The starting design is a 94-residue minibinder set against an anti-sigma factor antagonist from Acidobacteriota, possibly a single domain of that protein. All structures and outcomes here come from a model, and experiments might show something different.

Target: MLEIQTRRVEPDIVVLEIAGKITLGRESKELEWATENLVREQQKKIIFDLTGVTRIDSTGVGIIVMSAAQVKNSGGELRVAGAMGHVEQVLRLSSVDKLVALHPSATAAATGF

Starting binder: MKEKFKKIIKELADLLDKKGYDAEEVEEEAEEILEKFSDKEMKEFFEWLLENAGGYSSFDISDEDAREVAMAVLRALISRMLRELRDDDDDDDD

Backbone model:
């Protein structure tokens, strides 16, 4: 089960607050659609807030990378925030931290954005 | 051109569609094929996958790091392909 809520940080930052598990196709589909909608809306500064994420597998990692590429292709930037414990470990072992900035919190990710 | 990459993706899609492989079986087949790639070839494949999945901007990563990320992206694409196949009308809804 995955829940996504959108929060804005003025002037132009969008934070996707993601809770639950980023696994399996159905959960990944919701994250893909949310990102696609933001890109369609011309949002350029996007933060994935993973504080509420309890589990991620390699499929979820791939979705994050594809989302980052999609945002980057549109001229924006995707930052990841709040990944801790298992989630942080998976992201670093998969080298995602080499592609996107990992921040301890959405507030930290928004700083200087 | 990257005809080799296109052929690999077509073969994997055919396994999902025509032979009824599940996602794990397709991933195992992909791993066997890609095991033969050098790290440089894997980075090229990774970049090609992203270009086809959502448009591409360059990422500055090492060839070694690209291998791990490429496998994650490929697994996500296999999940997407399976999802699209299930959206084909297999209509038992009454």

The binder's third and fourth helices and the loop between them form the interface. Its Phe46, Leu50, Phe59, Ile61, Val69 and Val73 cover a nonpolar target patch made of Val65, Met66, Ala68, Ala69 and Leu99. At the edges, binder Asp65 forms a salt bridge with target Lys98, while binder Arg80 and Arg83 pair with target Glu32. Each trial is compared with the reference, the best design so far, which is initially this one.

What happens when F59Y, R75F and A76K are made together? The variant is predicted to bind far more weakly, and the model cannot place it reliably. In the reference, binder Phe59 rests on target Ala68, Ala69, Lys72 and Leu99, binder Arg75 on target Ser58, and binder Ala76 on target Gly62 and Ile63. A long, charged lysine may not fit where alanine did, but the three effects cannot be separated.

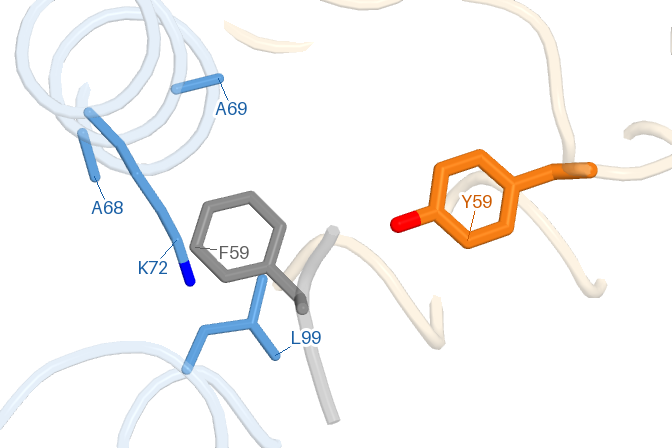
F59Y is overlaid on the earlier pose near target Ala68, Ala69, Lys72 and Leu99, with the old side chain gray, the new one orange and the target's residues blue. Each close-up shows one of several predicted models, with close polar atoms joined by dashes; the text counts only contacts that most of the models share.

How does the binder respond to G55F, F59K and D65W? Predicted affinity decreases sharply, leaving no dependable pose. Binder Gly55 only grazed the target, but lysine replaces the Phe59 ring at a largely nonpolar site, and tryptophan cannot form Asp65's salt bridge with target Lys98. Any of the three could contribute.

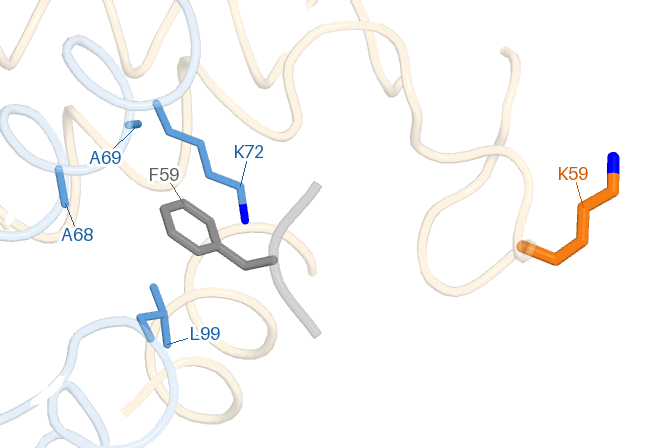
F59K is laid onto the earlier pose beside target Ala68, Ala69, Lys72 and Leu99.

What does F46Q do on its own? It is predicted to impair binding, and the pose becomes uncertain. Binder Phe46, in the third helix, lay against target Val65, and a polar amide is probably a poor partner for that hydrocarbon side chain.

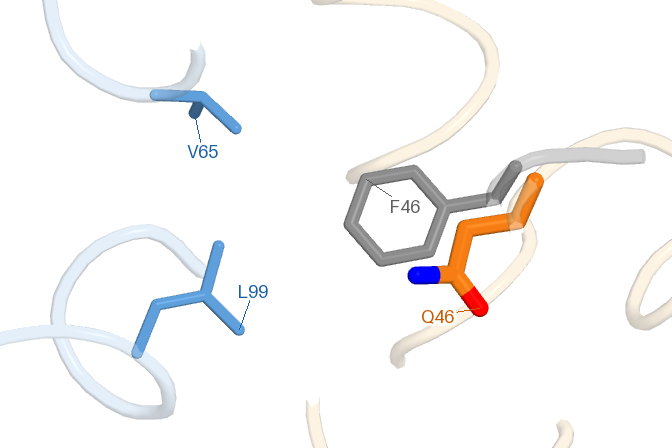
F46Q is shown with target Val65 and Leu99.

What follows from R83F, near the end of the fourth helix? It is predicted to be tolerated, with no real change, so the reference stays. The arginine had a salt bridge to target Glu32, a hydrogen bond to the backbone of target Gly25 and contact with target Lys29. Phenylalanine simply lies on Gly25, while binder Ser79 gains a hydrogen bond to target Thr59 and binder Leu77 leaves target Met66. This salt bridge appears dispensable.

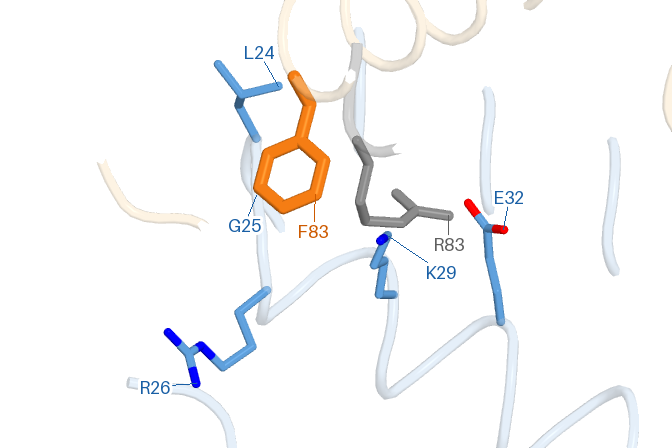
R83F appears among target Leu24, Gly25, Arg26, Lys29 and Glu32.

How do L50M and I61Y fare together? The pair is predicted to be very damaging, and no convincing complex emerges. Binder Leu50 sat on target Met66 and Ala69, and binder Ile61 on target Lys98 and Leu99. Flexible methionine or bulky tyrosine may fit less well than those branched side chains.

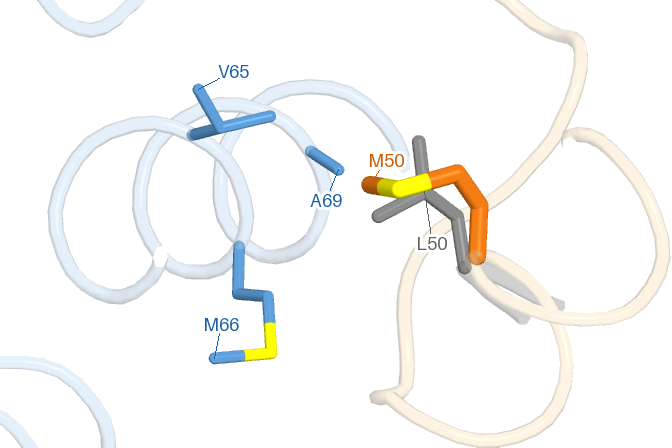
L50M is drawn with target Val65, Met66 and Ala69.

What is the effect of L77V in the fourth helix? The variant is predicted to bind more tightly and becomes the reference. Valine touches target Met66 just as leucine did, so the local contact does not explain the gain, but contacts around the binder's loop shift. Its Gly54 and Tyr56 make new backbone hydrogen bonds to target Asn73 and Ala69 respectively, and Tyr56 also settles on Ala69. Meanwhile, binder Ser58 loses its hydrogen bond to target Lys72, binder Phe59 leaves target Ala68, and the bridge to target Lys98 breaks. The shorter side chain may let the binder sit differently.

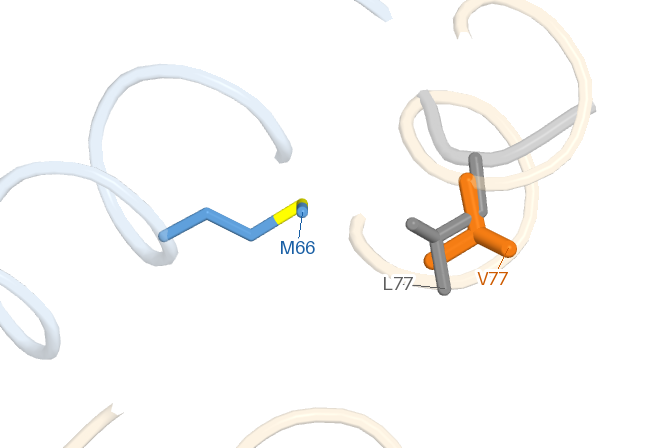
L77V is shown next to target Met66.

What comes of E27H, Y56V and D65H? Predicted affinity is essentially unchanged, and the set is not kept. Binder Val56 retains tyrosine's backbone hydrogen bond to target Ala69 and its contacts with target Lys72 and Asn73, but no longer rests on Ala69. Binder His65 still meets target Ser95 and Lys98, without the hydrogen bond to Ser95, and His27 loses a faint contact with target Thr59. Restored contacts from the binder's Ser58 and Phe59 may offset these losses.

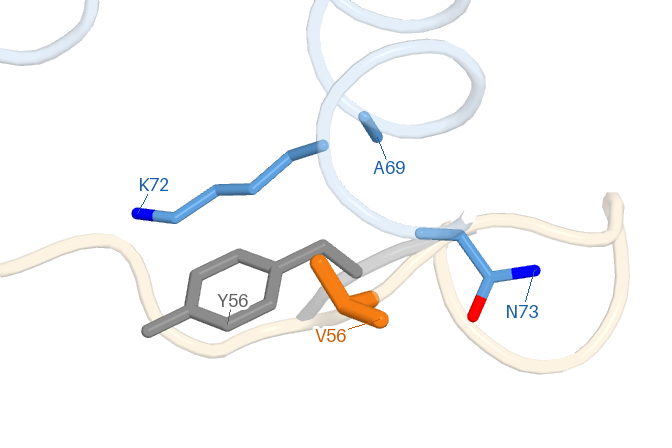
Y56V is pictured with target Ala69, Lys72 and Asn73.

What about F46E with I61L? Together they are predicted to impair binding severely, and the model finds no trustworthy placement. In this reference, binder Phe46 and Ile61 both touch target Leu99. A charge on that nonpolar surface is the likelier culprit, given the result with glutamine at position 46, though leucine's different shape may also matter.

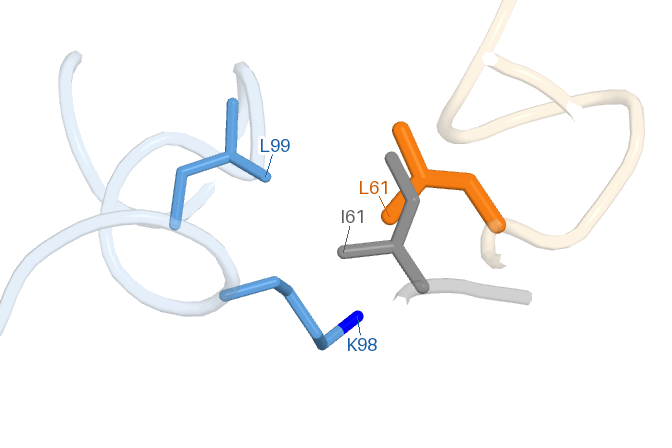
I61L is shown beside target Lys98 and Leu99.

Where do S79T and D87T lead? They are predicted to be tolerated without benefit, and neither is carried forward. With its extra methyl group, binder Thr79 rests on target Leu24 and Thr59, which serine only brushed. In the tail, Thr87 gives up aspartate's salt bridge to target Lys29. The effects may cancel, or both may be small.

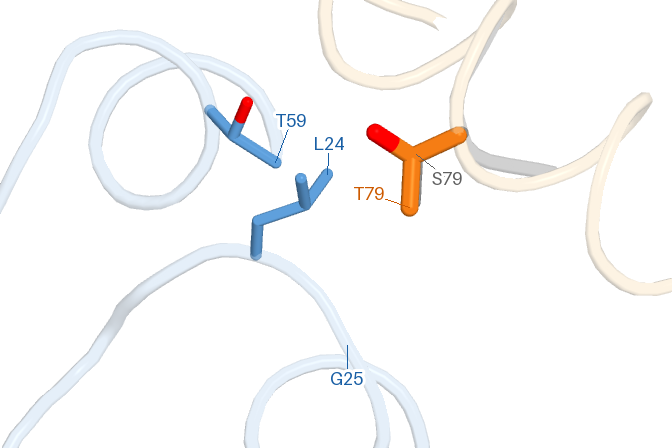
S79T is drawn near target Leu24, Gly25 and Thr59.

What results from E27Q, G54A and R83F? Predicted affinity increases, making this the new reference. Binder Gln27 forms a hydrogen bond to target Thr59, which glutamate scarcely reached. Binder Ala54 exchanges glycine's backbone hydrogen bond with target Asn73 for packing on target Ala69 and Gln70. Binder Phe83 lies on target Gly25 and Lys29, giving up the bridge to Glu32. Elsewhere, binder Ala23 reaches target Leu24, and binder Tyr56 loses its backbone hydrogen bond. Since R83F alone made no difference earlier, the other two substitutions may matter more, but neither is tested alone.

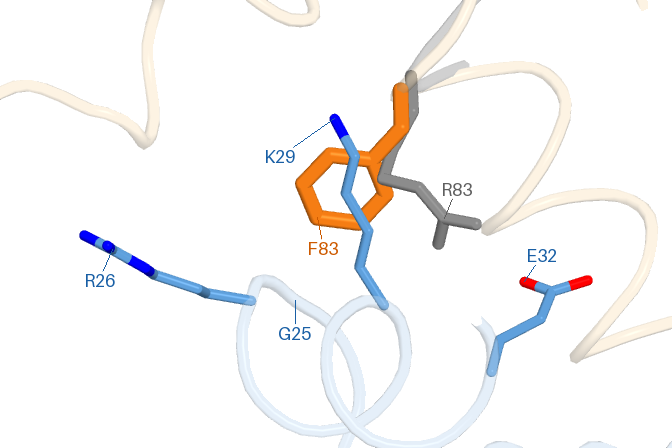
R83F is shown with target Gly25, Arg26, Lys29 and Glu32.

How do V69P and R75K affect the fourth helix's contacts and the binding? The pair is predicted to be advantageous, and both substitutions enter the reference. Binder Pro69 keeps valine's contacts with target Ser95 and Leu99 but leaves target Val65, which binder Phe46 now reaches. Lys75 meets target Ser58 as arginine did. Proline often disrupts helices, yet near the start of this one its compact ring may be accommodated. Which substitution is responsible is unresolved.

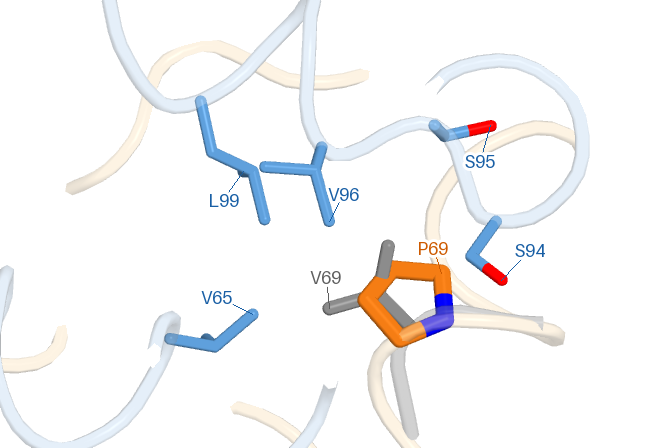
V69P appears with target Val65, Ser94, Ser95, Val96 and Leu99.

What does A53P do in the third helix? This variant is predicted to bind more weakly. Binder Ala53 only skimmed target Met66 and Gln70, and proline makes no lasting contact. Binder Ala54 loses target Ala69 and Gln70, and binder Tyr56 also leaves Ala69, although the binder's Leu50 and Phe59 gain contacts. Lacking a backbone NH, proline may distort the end of this helix and displace its neighbors.

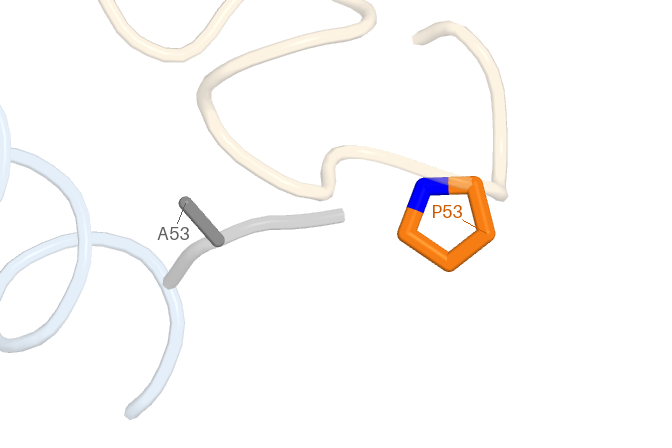
A53P is shown with the old binder laid onto the new pose and no target residue close enough to draw.

What happens with P69K? Predicted affinity decreases steeply, and the binder has no reliable pose. Both valine and proline offered compact, nonpolar side chains to target Ser95 and Leu99. Lysine is probably too long and too polar for that space.

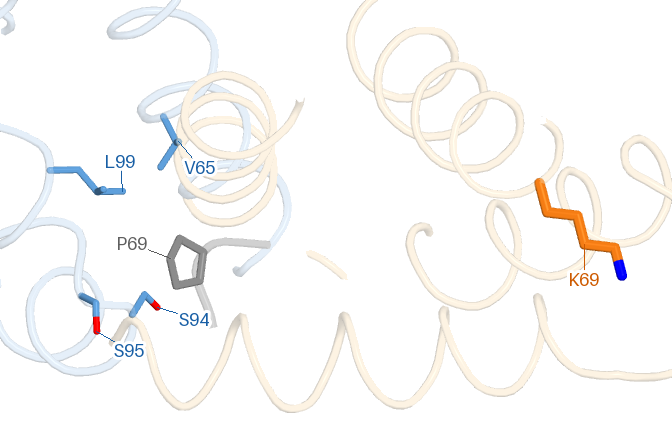
P69K is overlaid on the earlier pose near target Val65, Ser94, Ser95 and Leu99.

How does the combination of F59V, A72N and F83E perform? It is predicted to be highly damaging, with no credible docking. Valine shrinks the binder side chain that spanned target Ala68, Ala69 and Leu99. Asparagine puts a polar group where binder Ala72 met target Val61, and glutamate brings negative charge near target Glu32. Each is a plausible cause.

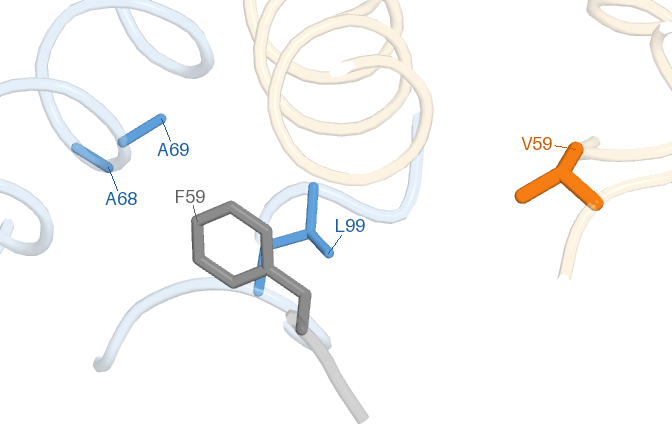
F59V is laid onto the earlier pose beside target Ala68, Ala69 and Leu99.

What is the outcome of E68D? It is predicted to impair binding greatly. The binder's aspartate keeps the charge and touches target Ser94 just as glutamate did, so the contacts do not account for the loss. Aspartate's shorter reach or lower helix propensity might be involved.

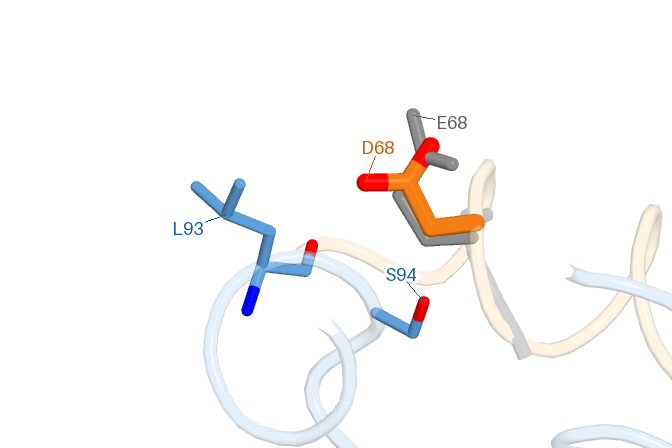
E68D is drawn with target Leu93 and Ser94.

What do E11K, A53P and S58G produce together? The variant is predicted to bind much more weakly. Binder position 11 has no stable target contact before or after, and binder Gly58 just brushes target Lys72. As with A53P alone, the binder's Ala54 and Tyr56 lose their hold on target Ala69. The larger drop suggests an added cost from the charge reversal or a more flexible loop.

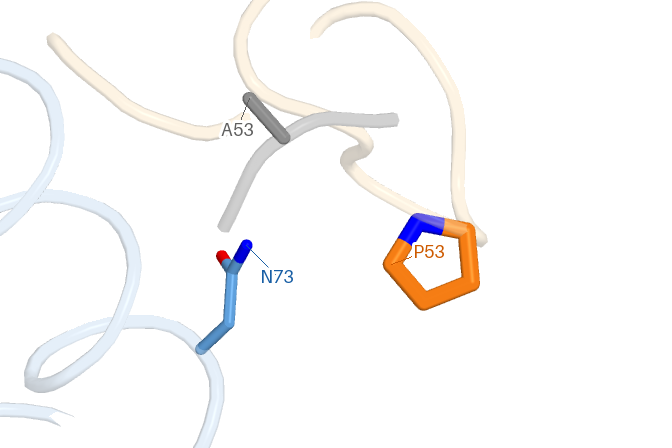
A53P is shown near target Asn73, with the old binder laid onto the new pose.

The best design overall carries E27Q, G54A, V69P, R75K, L77V and R83F. It is predicted to bind far more tightly than the start, with a confidently modelled interface.

Final binder: MKEKFKKIIKELADLLDKKGYDAEEVQEEAEEILEKFSDKEMKEFFEWLLENAAGYSSFDISDEDAREPAMAVLKAVISRMLFELRDDDDDDDD

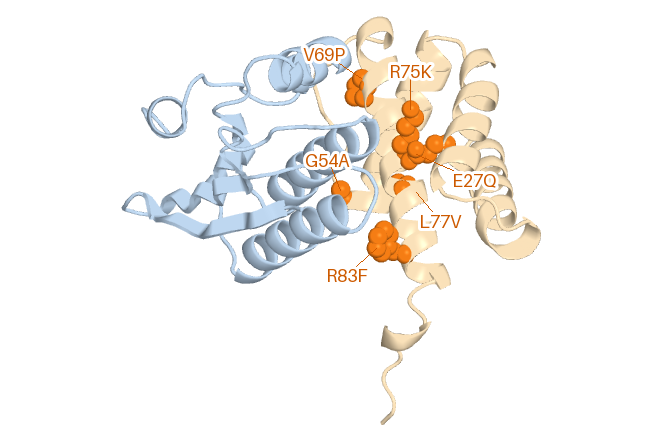
The whole final complex is shown with the target pale blue, the binder pale orange and the side chains that differ from the start as orange spheres.

For this target, the predictions favor nonpolar cover over its Val65, Met66, Ala68, Ala69 and Leu99, supplied by the binder's Phe46, Leu50, Phe59, Ile61 and Val73, with compact proline or valine at 69. They favor valine over leucine at binder position 77, and the best design has alanines at 54, 72 and 76, where the helices approach the target closely. Around the rim, it keeps binder Gln27 on target Thr59, binder Glu68 on target Ser94, and salt bridges from binder Asp65 and Arg80 to target Lys98 and Glu32. Binder positions 56, 79, 83 and 87 appear more forgiving.

The predictions argue against a polar side chain at binder position 46, lysine at 69, proline at 53 and aspartate at 68. Replacing the binder's Leu50, Phe59, Ile61, Ala72 or Ala76 also looks risky, though that evidence comes only from combined substitutions.